A binder for this site on a phage-related protein from Pseudomonadota had to deal with mixed chemistry: a helical surface rich in lysine, interspersed with aromatic, aliphatic and polar side chains and bordered by loops. All structures and binding changes described here were computed from predicted interfaces, and none was measured.

Target sequence: MKKISAHFFKTDSGNQPVKEWLLMLGDPDKKIIGQDIKSIEFGWPRDYQPPTLVKNLHGKVNEVRSNISDGRIARVLFAVIDQKMVLLHGFVKKSQKTPKADLDLAKSRLRDYERG

Starting nanobody: QVQLQESGGGLVQPGGSLRLSCAASGSDLSIGPVGWYRQVPGKERELVATIFSNGITIFADSARGRFTISRGNAKNTVYLQMNNLKPEDTAVYYCWSDWGLFGNSETWGQGTQVTVSS

Predicted complex (target, then binder):
């Protein structure tokens, strides 16, 4: 049985940015990301060592890192609230630290989620 | 479409070992998690162990330390090695997989009986 369940963050206008981002990826990459997220749903919080899959970034904001096609790394920022794995922001960047702008966006969406 | 076939169940004495096999057929078997649930009559199915395509394994507390889960050399087979079996391990064991990215697209095997008794 899943420990937590993935949910797409929804903006005030009804958009689901992580879902829309996933739909723009090719099927192989979506499947890799989906499987990594599914393993977190089943194992949260203890069953994904080493830290290359999940990293805590700041407060409640975590990052799942997926090795997708062409040597790229997909990153999905999420928080766990009331047994929900809320998917806040998804992006593909070269191997580097999480950019401040992406982290700030995820933090803003988390504040919006907790208020509403 | 994915289909799952279990084998390796049977009667074993307490303290004994069994190895269950799950043969999967269908499209791309390396994508979904594959695992084992068990059911005692009158109770809900409970997770025993699962292995994910990224290599992560997850065990129920009752199985941890006694059972191991692995993929075979061919990616279409998953094994559950059960050691130091106890009467409370008696159940129908189901191979299970979930191929859906988000939400449920579960596939279940037919089940194989494991009985631990003198």
């Amino acid at each position: 049985m899943k420990k937590i369940s993935a949910h797409f963050f929804k903006t005030d206008s009804g958009n689901q940015p992580v879902k829309e981002w996933l739909l723009m990826l090719g099927d192989p990459d979506k499947k890799i990301i989906g499987q990594d997220i599914k393993s977190i749903e089943f194992g949260w919080p203890r069953d994904y060592q080493p830290p290359t899959l999940v990293k805590n970034l700041h407060g409640k904001v975590n990052e799942v890192r997926s090795n997708i096609s062409d040597g790229r790394i997909a990153r999905v920022l999420f928080a766990v609230i009331d047994q929900k794995m809320v998917l806040l922001h998804g992006f593909v960047k070269k191997s580097q630290k999480t950019p401040k702008a992406d982290l700030d966006l995820a933090k803003s969406r988390l504040r919006d989620y907790e208020r509403g | 479409q994915v289909q799952l076939q279990e084998s390796g169940g049977g009667l074993v004495q307490p303290g004994g070992s069994l190895r269950l096999s799950c043969a999967a057929s269908g499209s791309d078997l390396s994508i979904g998690p594959v695992g084992w649930y068990r059911q005692v009559p009158g109770k809900e199915r409970e997770l025993v162990a699962t292995i994910f395509s990224n290599g992560i394994t997850i065990f129920a507390d009752s199985a941890r330390g006694r059972f191991t889960i692995s993929r075979g050399n061919a990616k279409n087979t998953v094994y559950l090695q059960m050691n130091n079996l106890k009467p409370e391990d008696t159940a129908v064991y189901y191979c299970w997989s979930d191929w859906g990215l988000f939400g449920n697209s579960e596939t279940w095997g037919q089940g194989t009986q494991v009985t631990v008794s003198s």

Residues are numbered sequentially along each chain, without an antibody numbering scheme. Every mutation was in the binder, and each design was built from and compared with the incumbent, the best design to that point. Initially, CDR1 lay by target Lys31, Gln35 and Lys38, CDR2 covered target Asp36, Ser39 and Phe42, and CDR3 reached from Phe42 across Lys38 to Phe8 and Leu22.

By the model's reckoning, the D98E/L101F design was a weaker binder than the starting nanobody. Glu98 kept the salt bridge to target Lys38, but binder Gly100 lost its backbone hydrogen bond to that lysine. Phe101 left target Lys31 for Leu22 and Lys30, suggesting that the larger side chains had displaced CDR3.

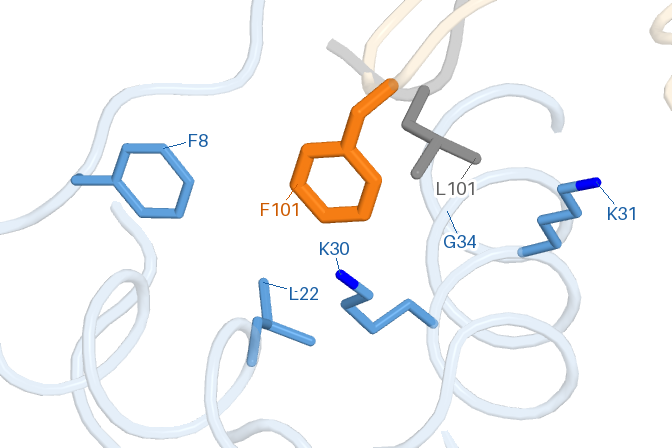
L101F beside target Leu22, Lys30 and Lys31, with the old side chain in gray, the new one in orange and target residues in blue. Here and below, any dashes link polar atoms that lie close in one sampled model; the text follows the consensus of the predictions, so the two can differ.

With G100D and F102L, affinity was expected to decrease. Asp100 retained the backbone bond to target Lys38 but added no salt bridge. Leu102 still touched target Phe8 and Leu22 but exchanged Ile37 for Lys30, and perhaps filled this hydrophobic patch less well than a ring.

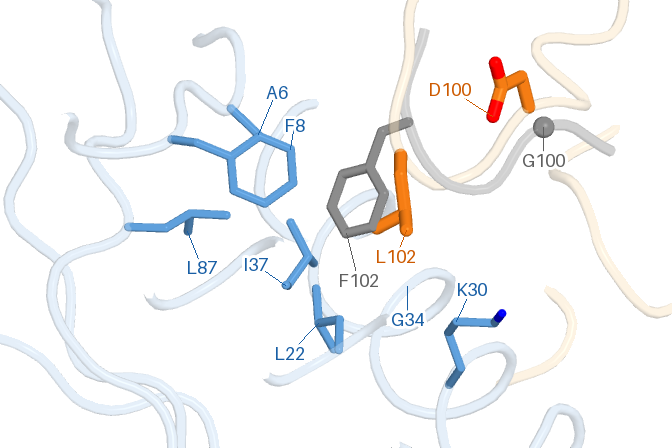
F102L and G100D with target Phe8, Leu22, Lys30 and Ile37.

W99F with S105N was likely an improvement, and the design became the incumbent. Neither CDR3 position touched the target consistently before or after. Binder Leu101 gained target Gly34, while binder Asp98 kept its salt bridge to Lys38 with less packing. The contacts did not readily explain the gain.

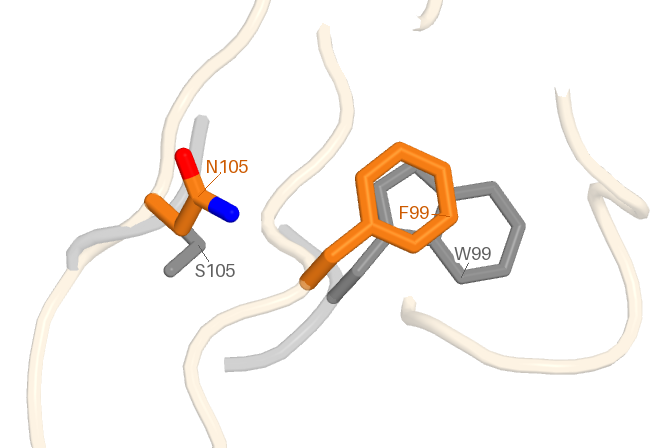
W99F and S105N, with no target residue close enough to be drawn.

The I58V/W96Y/L101K design was modelled as a far weaker binder and could not be placed reliably on the target. Binder Ile58 and Trp96 had both rested against target Phe42, and Leu101 against Lys30, Lys31 and Gly34. A new lysine there might have been repelled, although the three mutations were not separated.

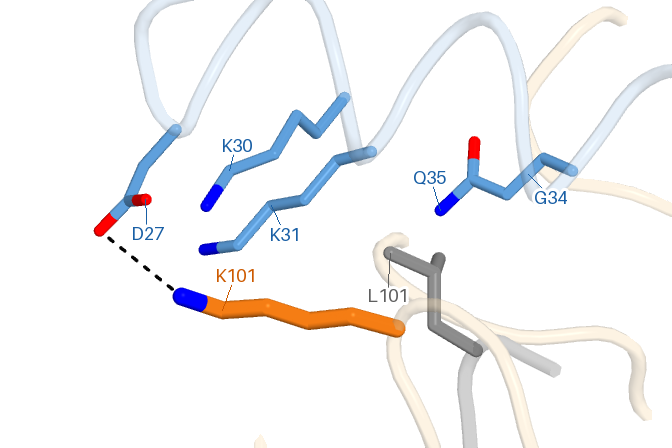
L101K near target Lys30, Lys31 and Gly34.

Predicted affinity fell with F52H and S53R in CDR2. His52 kept target Ser39 and Phe42 but lost Lys38. Arg53 formed a salt bridge with target Asp36, yet binder Asn54 lost its hydrogen bonds to Asp36 and Ser39. The new ion pair apparently did not compensate for the contacts given up.

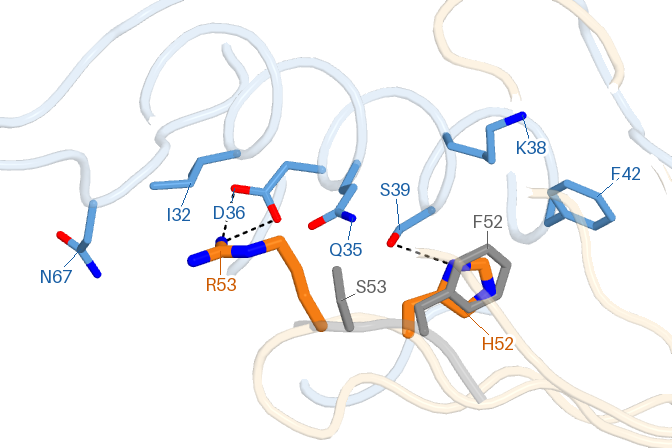
F52H and S53R with target Asp36, Lys38, Ser39 and Phe42.

F102E with G103D was likely a major setback, and no dependable binding mode emerged. Binder Phe102 had lain among target Phe8, Leu22, Gly34 and Ile37, where a carboxylate would probably be costly to bury. The second mutation replaced a glycine whose backbone had bonded to target Lys38.

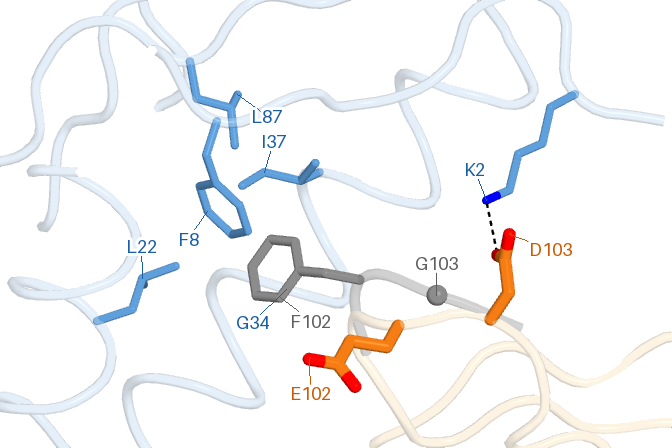
F102E and G103D with target Phe8, Leu22, Gly34 and Ile37.

The model rated D98P/G100Y far weaker than the incumbent and left its position uncertain. Proline removed the carboxylate that paired with target Lys38, while tyrosine added bulk where a glycine backbone had bonded to the same lysine. Either could have distorted CDR3.

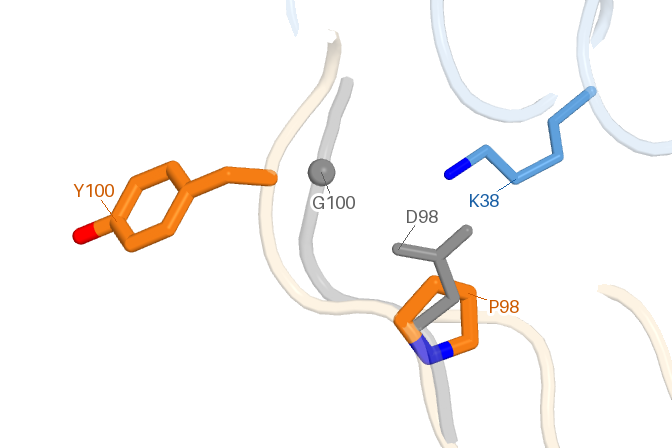
D98P and G100Y near target Lys38, with the variant laid onto the earlier design's pose.

With I31Y, N54Y and I56L, affinity was expected to drop sharply, and the complex again could not be modelled with confidence. Both isoleucines had only grazed the target, whereas binder Asn54 had hydrogen-bonded to target Asp36 and Ser39. Losing its compact amide was a plausible cause, though not an isolated one.

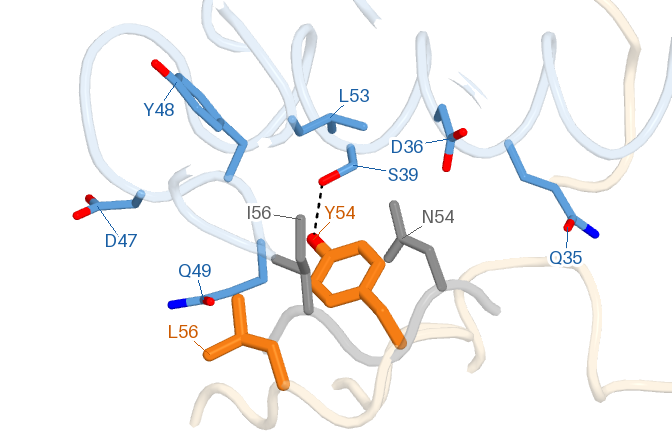
N54Y and I56L with target Asp36, Ser39, Tyr48 and Gln49.

T57R, I58V and L101V together were a likely improvement and were carried forward. Arg57 brushed target Asp47, Val58 kept Phe42 and added Gly43, and Val101 retained only Lys31. Binder Ile56 settled against target Ser39, and framework Asp61 paired with target Arg46, although binder Arg64 also approached that like charge. The smaller side chains may have let the nanobody seat more closely. I58V alone was thus unlikely to explain the earlier loss with W96Y and L101K.

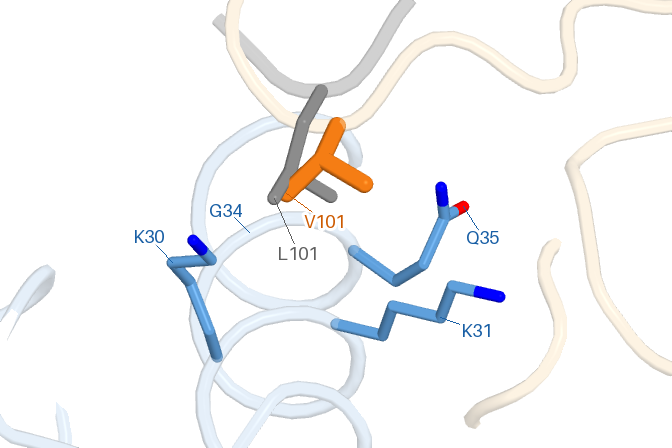
L101V beside target Lys30, Lys31, Gly34 and Gln35.

The I31V/V58S design was computed to bind far more weakly than the new incumbent. Val31 made a backbone hydrogen bond to target Gln35, but Ser58 lost Phe42 and Gly43, and binder Ile56 came away from Ser39. A small hydroxyl side chain was probably poor cover for the target's aromatic ring.

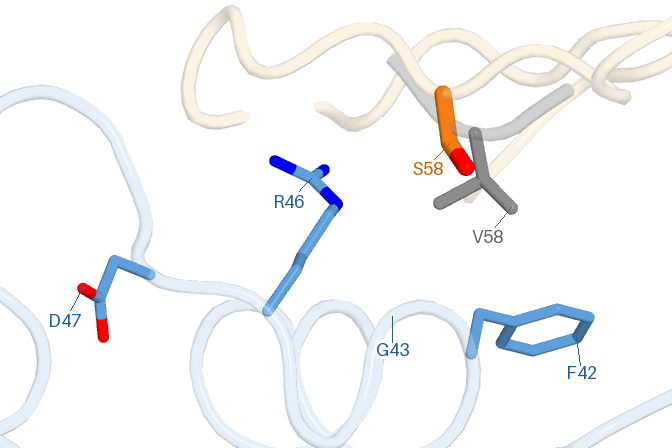
V58S with target Phe42, Gly43, Arg46 and Asp47.

With I31L and V58M, predicted affinity stayed about level, and the incumbent was retained. Leu31 also bonded to target Gln35 through its backbone, while Met58 preserved Phe42 and Gly43, consistent with a preference for nonpolar residues there. Binder Ser53 and Phe102 gained target Gln35 and Leu87, respectively, but Ile56 lost target Ser39 and the framework lost salt bridges to target Arg46 and Asp47.

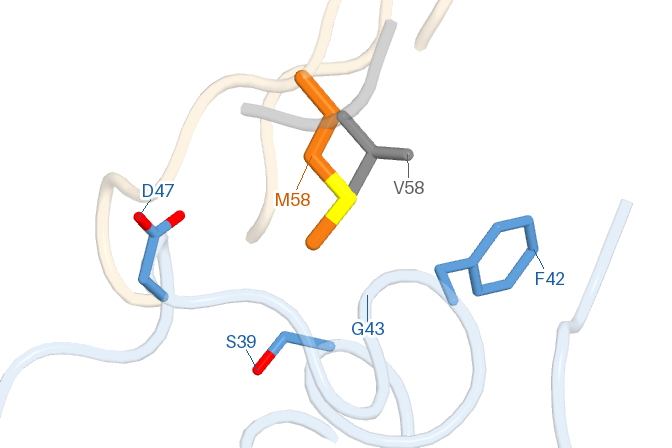
V58M with target Ser39, Phe42, Gly43 and Asp47.

F102Y with G103R was likely a setback. Tyr102 kept target Phe8 and reached Leu23, but lost Leu22, Gly34 and Ile37, as though its hydroxyl had forced the ring out of position. Arg103, like the glycine before it, only skimmed target Lys38.

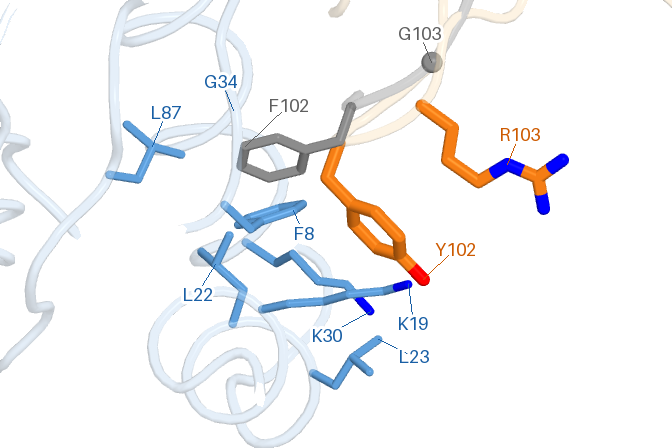
F102Y and G103R with target Phe8, Leu22, Leu23 and Gly34.

By the model's reckoning, P33A/S53T was a stronger binder, and it replaced the incumbent. Ala33 gave up proline's contact with target Lys38 and formed a backbone hydrogen bond to Gln35, possibly through the amide NH that proline lacks. Thr53 pressed against Gln35, which serine had scarcely reached. Binder Phe102 gained target Lys30, while the Asp61 salt bridge to target Arg46 and the Gly100 bond to target Lys38 were lost.

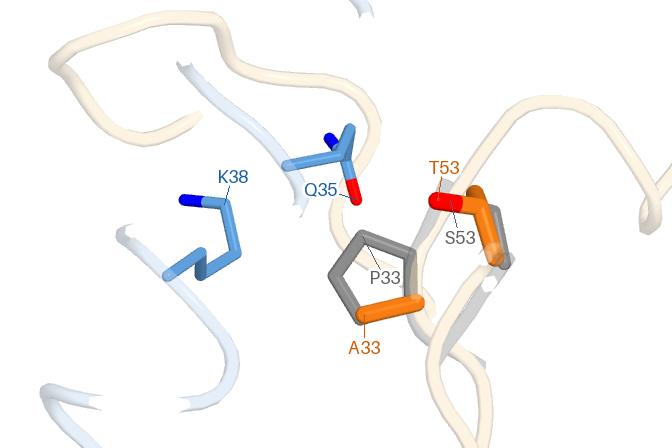
P33A and S53T with target Gln35 and Lys38.

With G32W, D98G and F102D, affinity was expected to fall steeply. Trp32 made new contacts with target Gly34, Gln35 and Lys38, but Gly98 could form no salt bridge, and Asp102 kept only Phe8 of the hydrophobic patch. Binder Val101 also left target Lys30 and Lys31. The added ring apparently could not offset these losses.

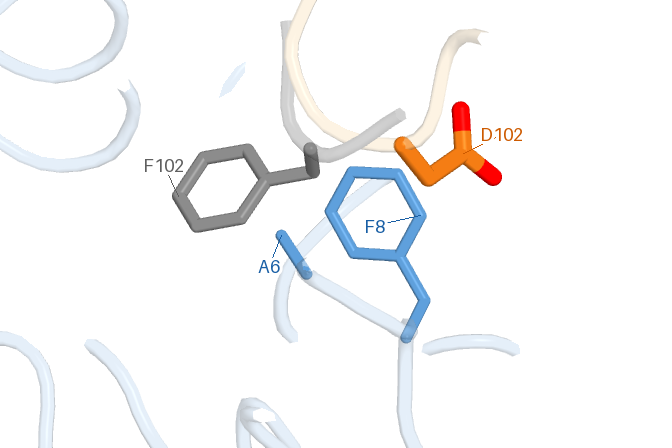
F102D near target Ala6 and Phe8, with the old binder laid onto the new pose.

G100I with V101R was likely a large setback. Ile100 lost glycine's backbone bond to target Gln35, and Arg101 made no lasting contact where valine had met target Lys30 and Lys31. Binder Phe102 also lost target Phe8 and Ile33. As with L101K, charge repulsion was plausible, and added bulk at position 100 may have contributed.

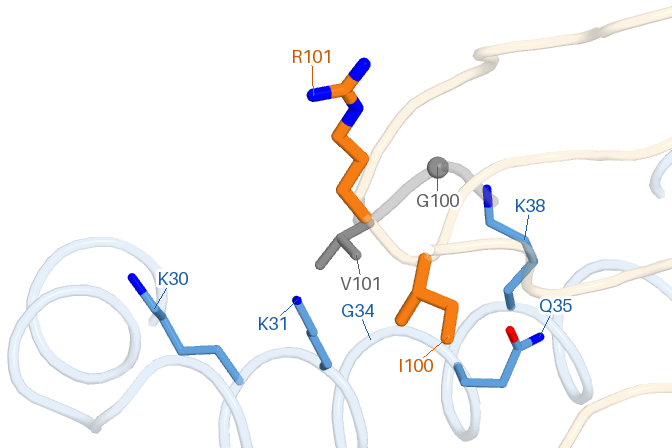
V101R and G100I with target Lys30, Lys31, Gln35 and Lys38.

The I31V/D98P design was predicted to be a far weaker binder, with no trustworthy orientation on the target. Binder Ile31 had bonded to target Lys31 through its backbone, which valine could in principle also do. Proline again removed the salt bridge to target Lys38, making D98P the likelier cause, although neither mutation was tried alone.

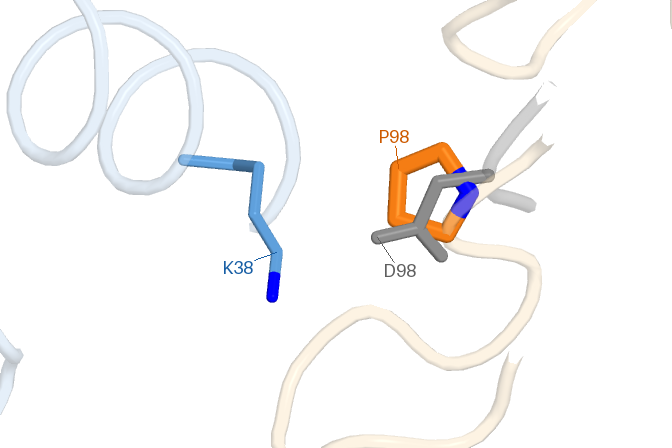
D98P beside target Lys38.

The best design overall carried P33A, S53T, T57R, I58V, W99F, L101V and S105N. Its interface was modelled with confidence, and it was predicted to bind far better than the starting nanobody.

Final sequence: QVQLQESGGGLVQPGGSLRLSCAASGSDLSIGAVGWYRQVPGKERELVATIFTNGIRVFADSARGRFTISRGNAKNTVYLQMNNLKPEDTAVYYCWSDFGVFGNNETWGQGTQVTVSS

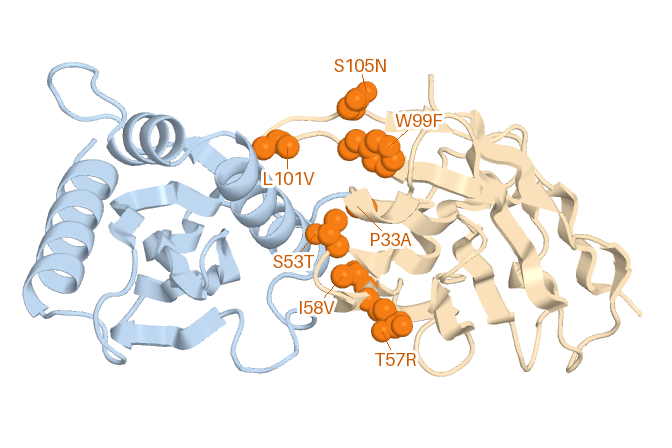
The final complex, with the target in pale blue, the binder in pale orange and side chains that differ from the start as orange spheres.

Although mutations were always combined, the predictions favored a consistent interface. In CDR3, binder Phe102 filled the patch around target Phe8, Leu22, Ile33, Ile37 and Leu87, and Asp98 paired with target Lys38. Flexible glycines at 100 and 103 offered backbone bonds to target Gln35 and Lys38, and an aliphatic residue at 101 suited target Lys30 and Lys31. Target Phe42 called for nonpolar cover from binder Phe52, Trp96 and a valine, isoleucine or methionine at 58. Binder Asn54 supplied an amide for target Asp36 and Ser39, while small residues at 33 and 53 fitted against target Gln35. The predictions argued against designs with charged or polar residues at binder position 102, positive charge at 101, side chains at 100, serine at 58, or loss of the Asp98 salt bridge or Asn54 hydrogen bonds.